Redesigning a minibinder for a bacterial DUF433 domain-containing protein

The target is a DUF433 domain-containing protein from bacteria, with this sequence: MTLIIVAESAPLQANEDGVILVGKTRVTLDTVVAVFHQGATAEEITYRYPSLNLADVYATIAFYLKHQSEVDAYLQKRRQQSQEIRKMNQGRFDPQGLRDRLLSRRTEQEVC

The starting minibinder has this sequence: SDKVIDKVVKTLKKEYEIPEEKANEMKKGIEELLKYADDPGEAIRYYLFVSEYGQNLIYSKKTNEKLIDIVEKIINQ

Modelled complex:
């Protein structure tokens, strides 16, 4: 009996919006990388996101470590797009400035 | 009310496969904002559409409008 060693593709597929998902789940590459950078092990990531397969999490981390520049560029572009859309949403959905009300309350608490 | 927040969180958890821990964070974050908001809809909209506290569910104009459509249908029932 001979172990046959084959190349395996990372368990990463882009959906129709160009978002890279892990292991045919709805969990994003963004999520796995972010939680990995917070110091989580693959086992902890799988515990928090139980739809993920442990082998897929390890394979995703390995892919990231081998392709950091490309993945970081992908993640930065996604972050920038998200920030731009959320900024536009602020004008649509927070014209009265809930954020400003929160900051005003903190200022009132800090003033003697 | 708490019923609207629970319905939003439950619906999004299913639609986006949000893990229990992250769904609980979403609920708690919206509830905290509710203390300063005029109504539950304002807190929900700010948390999900504007802030960085929520799940990172907005990646394109298409995904943004899908999320808004789902959430607004619940808020406006």
């Amino acid at each position: 009996m001979t172990l046959i060693i084959v190349a395996e593709s990372a368990p990463l597929q882009a959906n129709e919006d160009g978002v890279i998902l892990v292991g045919k789940t709805r969990v994003t590459l963004d999520t796995v990388v972010a939680v990995f950078h917070q110091g989580a092990t693959a086992e902890e990531i799988t515990y928090r996101y139980p739809s993920l397969n442990l082998a897929d999490v390890y394979a995703t981390i390995a892919f990231y470590l081998k392709h950091q520049s490309e993945v970081d560029a992908y993640l930065q572009k996604r972050r920038q797009q998200s920030q731009e859309i959320r900024k536009m949403n602020q004008g649509r959905f927070d014209p009265q400035g809930l954020r400003d009300r929160l900051l005003s309350r903190r200022t009132e608490q800090e003033v003697c | 009310s708490d019923k609207v927040i629970d319905k939003v969180v439950k619906t999004l958890k299913k639609e986006y496969e949000i893990p229990e821990e992250k769904a609980n964070e979403m609920k708690k974050g919206i509830e905290e904002l509710l203390k300063y908001a005029d109504d539950p809809g304002e807190a929900i909209r700010y948390y999900l559409f504007v802030s960085e506290y929520g799940q990172n569910l907005i990646y394109s104009k298409k995904t943004n409008e899908k999320l808004i459509d789902i959430v607004e249908k619940i808020i406006n029932q």

Every structure and outcome here is a computer prediction, and none has been measured.

What happens when the starting binder takes the replacements Y16E/Q55P/I58Q? Computed binding goes up. At the end of the binder's first helix, Y16 only grazed the target's R26, whereas glutamate forms a salt bridge with it. In the loop after the third helix, P55 gains a backbone hydrogen bond to target R86, while Q58 gives up isoleucine's contacts with target S82 and I85. The new charge pair is a plausible contributor, but the three changes cannot be separated. This mutant becomes the baseline, the best design so far, on which further replacements are made.

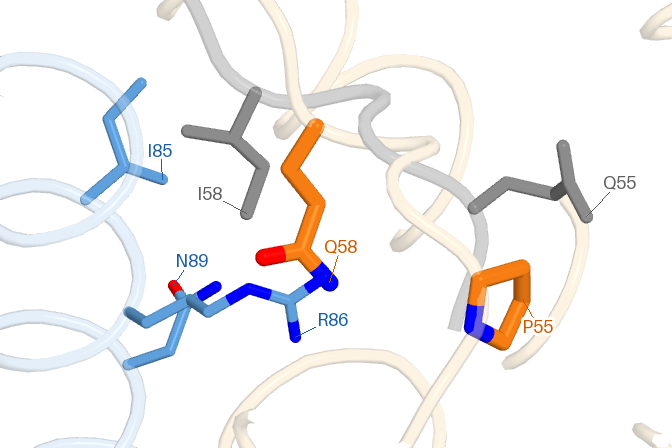
I58Q and Q55P beside target I85, R86 and N89, with old side chains in gray, new ones in orange and target residues in blue. In every panel, a dashed line is a polar contact in that particular model; a bond that most other predictions lack is treated as absent in the text.

How does the baseline respond to E17Q/N64T? Computed binding drops sharply, and the mutant is set aside. The binder's loop residue E17 made hydrogen bonds to target S51 and the backbone of target R26; glutamine only rests against R26. In the fourth helix, threonine keeps N64's packing on target I85 but loses its hydrogen bond to N89. Either loss of polar contact could be responsible.

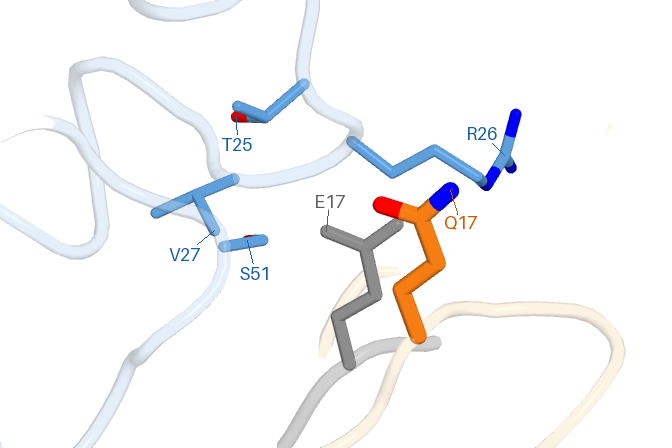
E17Q with target T25, R26, V27 and S51.

What about P19I on its own? Computed binding falls steeply, leaving no reliable bound arrangement. P19, in the loop after the binder's first helix, lay against target R48 and Y49. Isoleucine is also nonpolar, so the loss suggests that proline's compact ring, or its restraint on the backbone, matters here. The proline stays.

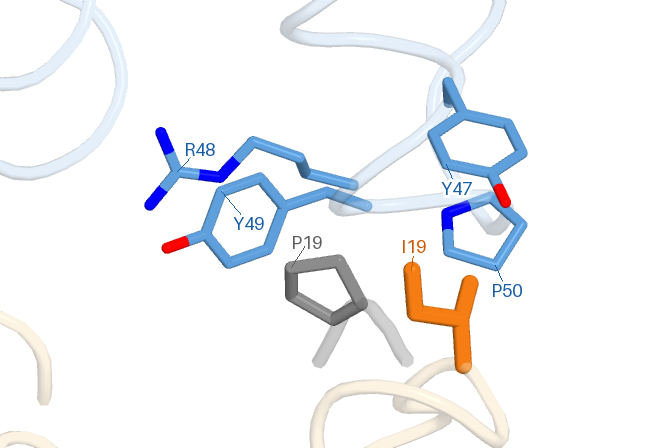
P19I near target Y47, R48, Y49 and P50.

Where does Y46F/F49M/Y53Q take us? Computed binding goes a long way down, and the baseline stands. In the binder's third helix, F46 still meets target L98 and R99, trading D94 for P95 and L102. M49 still lies on target N89 and F93 but lacks the backbone hydrogen bond that F49 made to N89. Loop position 53 has no lasting contact either way. Losing the aromatic ring beside F93 may hurt, although no replacement is isolated.

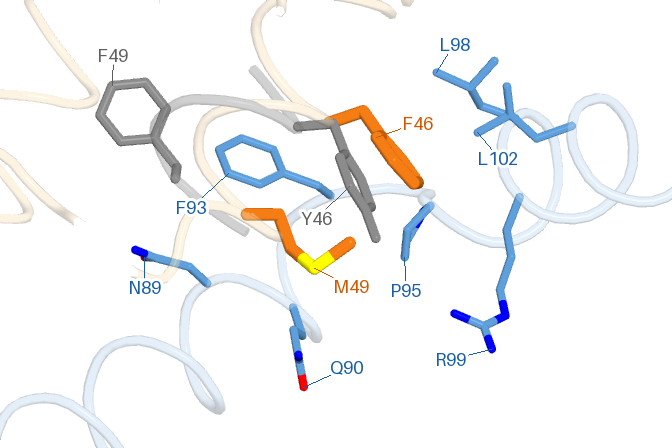
Y46F and F49M with target N89, F93, P95, L98, R99 and L102.

Now take T63I/E65Q, both in the fourth helix: which way does it go? Down, and by a wide margin in computed binding. Binder position 63 hardly reaches the target with either side chain. E65's salt bridge with target R92 becomes a neutral hydrogen bond, and the binder's N64 loses its hold on target I85 and N89. Weaker charge pairing and a disturbed neighbor could both contribute. Neither replacement is kept.

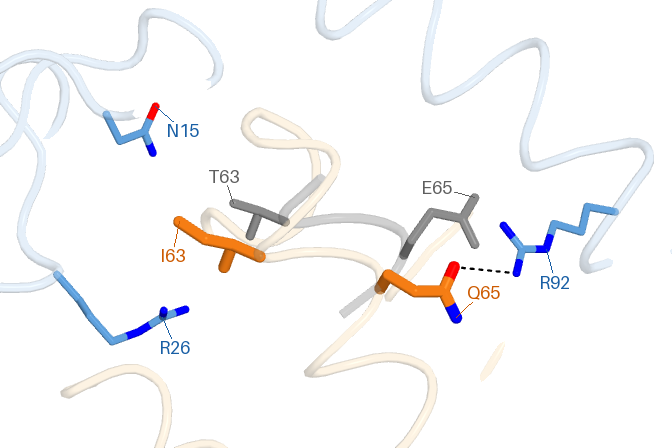
T63I and E65Q with target N15, R26 and R92.

What does Y59F do? Computed binding stays about level. This binder loop residue keeps its backbone hydrogen bond to target R78, and the phenylalanine ring settles against target I85 and R86. The tyrosine hydroxyl appears dispensable, yet the added packing brings no clear benefit, so the baseline is unchanged.

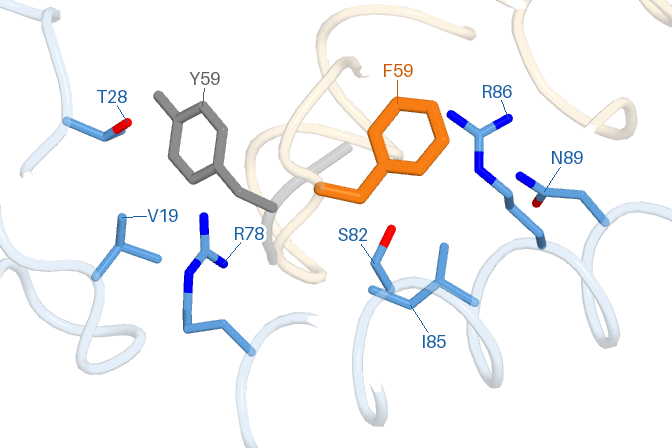
Y59F among target V19, R78, S82, I85 and R86.

And Y59D, at the same position? Computed binding rises. Aspartate retains the backbone bond to target R78, while adding a hydrogen bond to S82 and a salt bridge with R86. A serine and an arginine offer partners that a short acidic side chain can use, which probably explains why it outdoes both aromatic residues. Y59D joins the baseline.

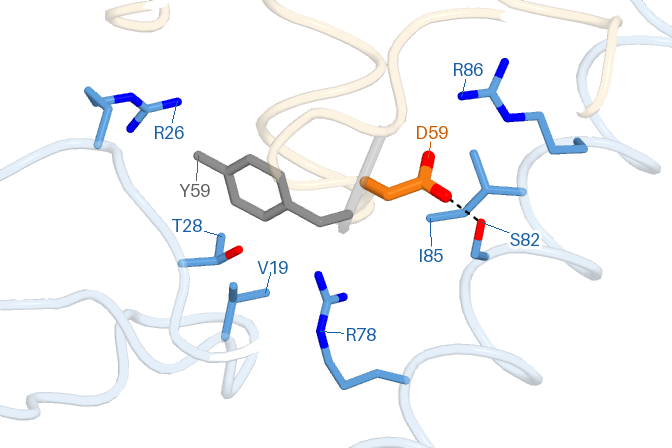
Y59D among target R78, S82, I85 and R86.

What is the effect of Y36L, in the second helix? There is little change in computed binding. Like tyrosine, leucine lies against target L102 and R105 and keeps a backbone hydrogen bond to R101, which it now packs against too. A nonpolar surface seems sufficient here, with or without a ring. The baseline retains Y36.

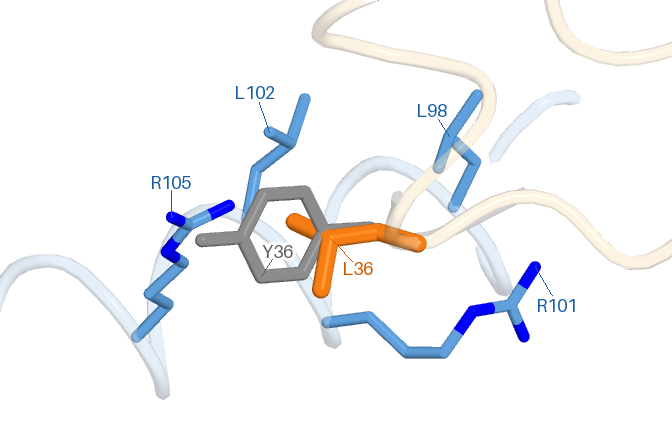
Y36L with target L98, R101, L102 and R105.

Suppose the replacements are Y36L/Q58I/D59Y: what then? Computed binding goes down, so none is adopted. In the baseline, binder Q58 now hydrogen-bonds to target N15 and touches L21; isoleucine turns instead to S82 and I85. Tyrosine at 59 packs on target V19, T28 and R78 but forfeits the salt bridge with R86. The binder's K61 and K62 also lose backbone bonds to target D17. Since Y36L alone made little difference, the two loop replacements are the likely cause.

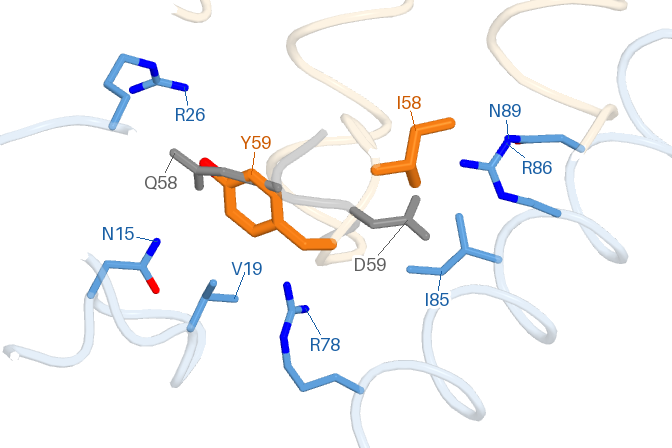
D59Y and Q58I with target N15, V19, R78, I85 and R86.

How does E15D/P19Q/F49E fare? Computed binding plunges, and no trustworthy complex emerges. The binder's E15 only brushed target R26, but P19 packed on R48 and Y49, and F49 on N89 and F93. Removing the proline again, or putting a charge against the nonpolar F93, could each be enough. The baseline remains.

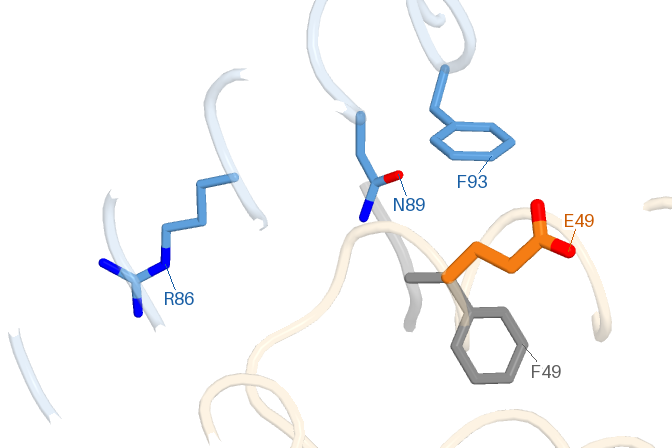
F49E beside target R86, N89 and F93.

What should we expect from E16D/L33K/S51T? A large fall in computed binding, again with no dependable placement. Binder E16 paired with target R26, L33 in the second helix lay on target L102, and the binder's S51 made a backbone hydrogen bond to R86. Aspartate shortens the acid's reach, lysine brings charge to a nonpolar contact, and threonine adds a branch in a loop. Any of these might be at fault, and all are dropped.

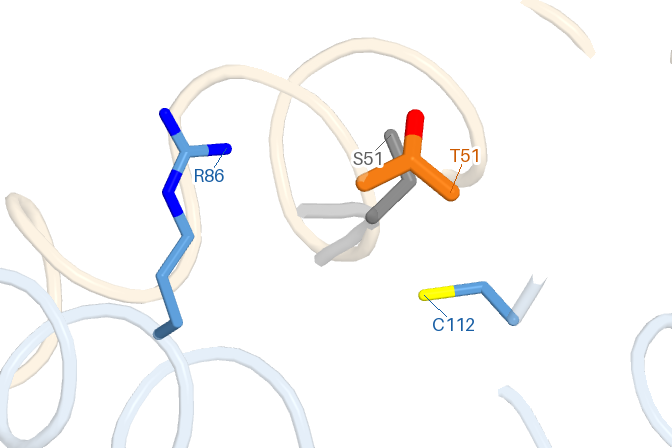
S51T with target R86 and C112, the mutant being laid onto the earlier design's pose.

What comes of R45M/L48V/S51R? Computed binding is far lower, and the binder's position becomes uncertain. Its R45 rested on target F93, while its L48 and S51 used their backbones to hydrogen-bond to target R86. An arginine near R86 might be repelled, and valine is less suited to a helix than leucine, but these remain guesses without a reliable structure. The baseline is kept.

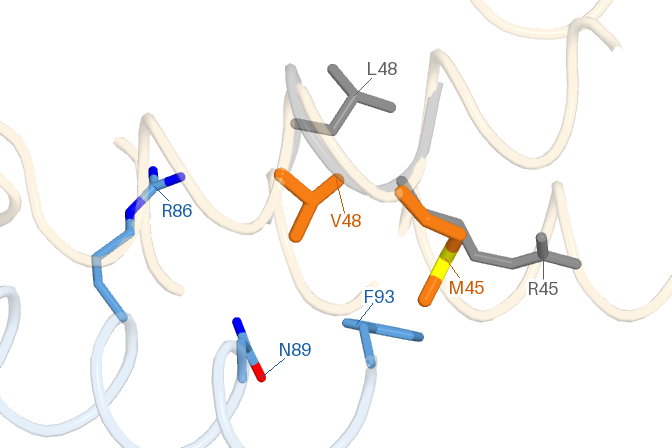
R45M and L48V with target R86, N89 and F93, the mutant being superimposed on the earlier design's pose.

How about Y53A/K61P? Computed binding goes up, and both replacements enter the baseline. Binder position 53 has no persistent target contact before or after. At the start of the fourth helix, P61 packs against target D17, where lysine made a backbone hydrogen bond. The contacts do not really explain the gain. Proline often suits the first turn of a helix and may steady this one, though the alanine could also contribute.

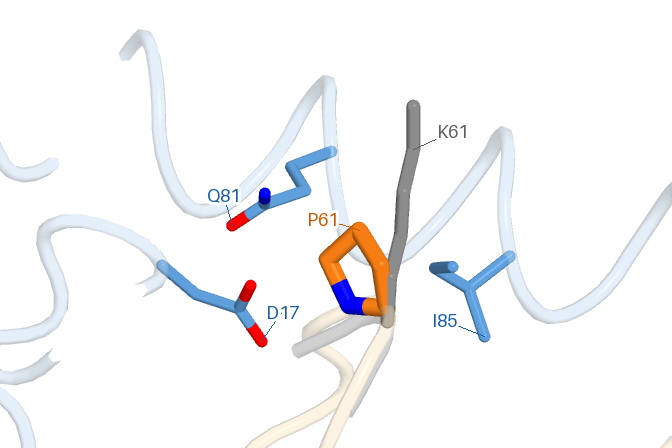
K61P with target D17, Q81 and I85.

Further along that helix, what does I68Y bring? Computed binding declines. Tyrosine keeps isoleucine's packing on target R92 and F93 and adds a hydrogen bond to N89. However, binder F49 stops packing on N89, and binder N64 on I85. The larger ring may crowd its neighbors, costing more than the new bond returns. I68 is retained.

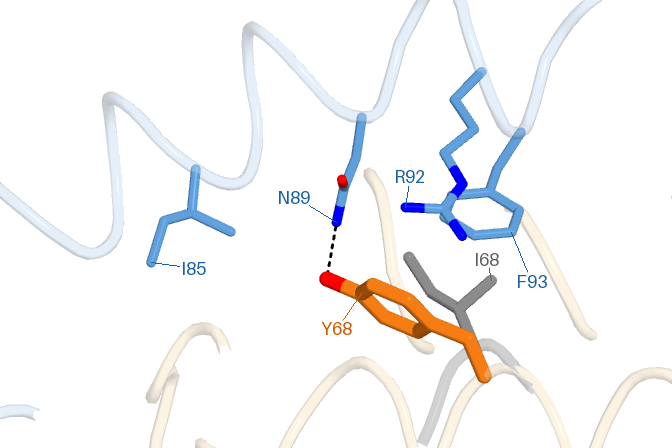
I68Y with target I85, N89, R92 and F93.

What does E17S do by itself? It lowers computed binding. The binder's glutamate lay against target T25, R26 and S51, hydrogen-bonding to S51 and the R26 backbone; serine merely skims target Y49. Serine is presumably too short, and since glutamine also lost those bonds, the carboxylate may matter as well as the length. E17 stays.

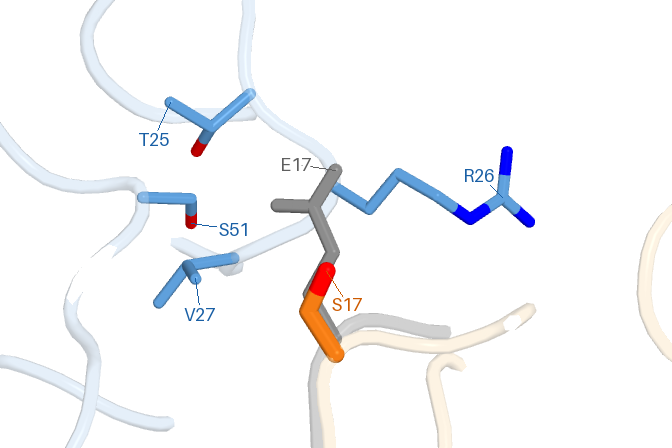
E17S with target T25, R26, V27 and S51.

What happens with L48Y, in the third helix? Computed binding hardly moves. Binder position 48 reaches target R86 through its backbone, and that hydrogen bond survives. With neither side chain engaging the target, the extra bulk apparently makes little difference. The baseline keeps leucine.

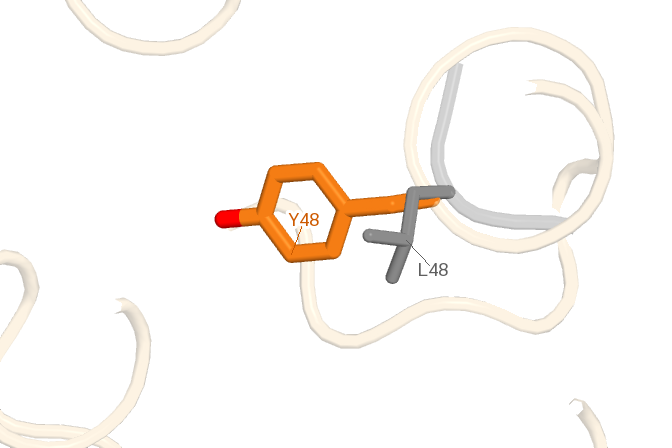
L48Y, with no target residue close enough to be drawn.

And what of N64S? Computed binding goes down heavily, and the mutant is discarded. The binder's asparagine both packed on target I85 and hydrogen-bonded to N89, whereas serine makes no lasting contact. Threonine also missed N89 earlier, which suggests that a short hydroxyl side chain cannot stand in for the longer amide.

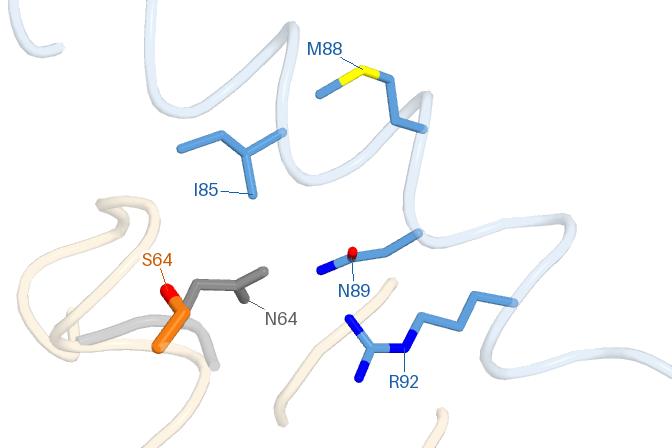
N64S with target I85, M88, N89 and R92.

Where does Q58I/D59Y/P61K land? Far below the baseline in computed binding, so the baseline holds. With these starting residues restored, binder position 58 loses its hydrogen bond to target N15, position 59 loses its links to S82 and R86, and position 61 leaves D17 for I85. Packing by I58 on target I85, and by Y59 on V19, T28 and R78, does not appear to compensate. As before, the polar pair at 58 and 59 seems the better match.

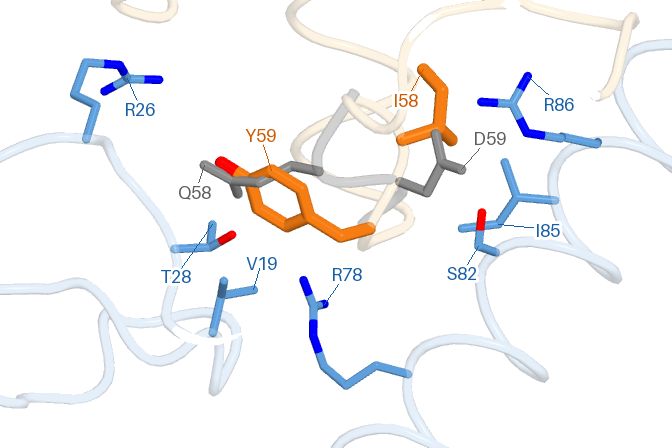
D59Y and Q58I with target V19, T28, R78, S82, I85 and R86.

What follows from E21Y/K62Y? Computed binding is roughly unchanged, although the binder shifts on the target. Its Y21, in the second helix, just grazes target R48, where glutamate had no stable contact. Y62 gives up lysine's salt bridge with target E16 and its contacts with D17, and only brushes R26. Meanwhile binder E15 takes over the R26 salt bridge from binder E16, and binder L57 and Q58 meet target I85 and R79. These new contacts may offset the losses. The mutant is not carried forward.

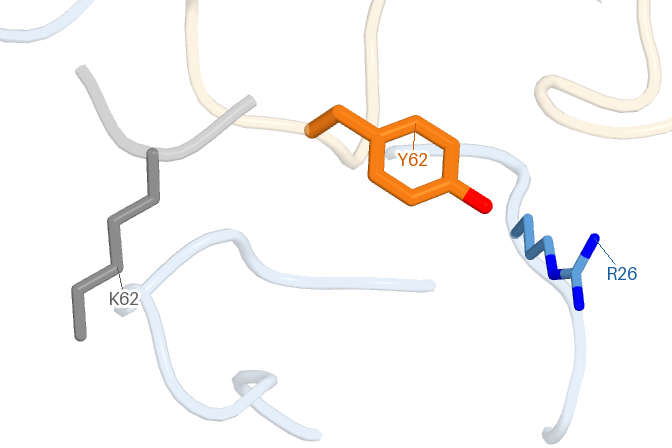
K62Y beside target R26, with the old binder laid onto the new pose.

The best design overall therefore carries Y16E/Y53A/Q55P/I58Q/Y59D/K61P. Its computed binding is far above that of the starting binder, and its interface is predicted with confidence. Its sequence is: SDKVIDKVVKTLKKEEEIPEEKANEMKKGIEELLKYADDPGEAIRYYLFVSEAGPNLQDSPKTNEKLIDIVEKIINQ

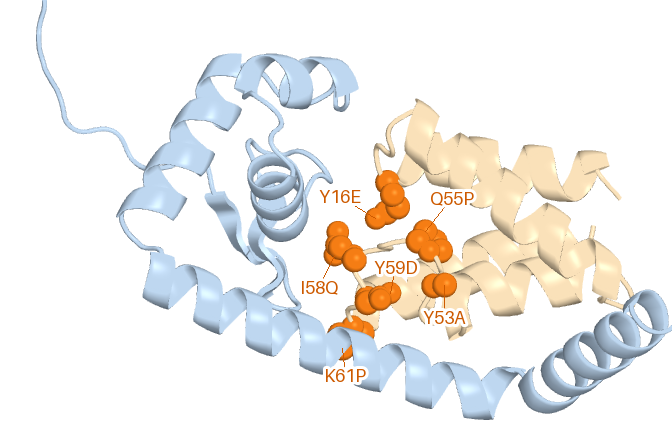
The whole final complex, with the target in pale blue, the binder in pale orange and side chains that differ from the start as orange spheres.

So what does this target want from a binder? The predictions favor acidic side chains facing its arginines: binder E16 at target R26, D59 at R86, E65 at R92, and D38 and E42 at R101. Of these, only D59 was tested alone. They also favor specific polar partners, with binder E17 reaching target S51 and the R26 backbone, N64 bridging I85 and N89, and, less certainly, Q58 meeting N15.

For packing, the predictions favor proline at binder position 19 against target R48 and Y49, and isoleucine over tyrosine at 68 against R92 and F93. Binder F49 on target F93, Y46 on P95 and L98, and L33 on L102 complete a nonpolar strip, though these were changed only in combinations. P61 accompanies a gain that it shares with A53. Position 36 accepts leucine, position 48 accepts tyrosine, and the K62 salt bridge can be lost if the binder resettles.

The predictions argue against shortening binder E17 or N64, replacing P19, enlarging I68, or returning the loop at 58 and 59 to isoleucine and tyrosine. More tentatively, they discourage placing new charges against the target's F93 and L102.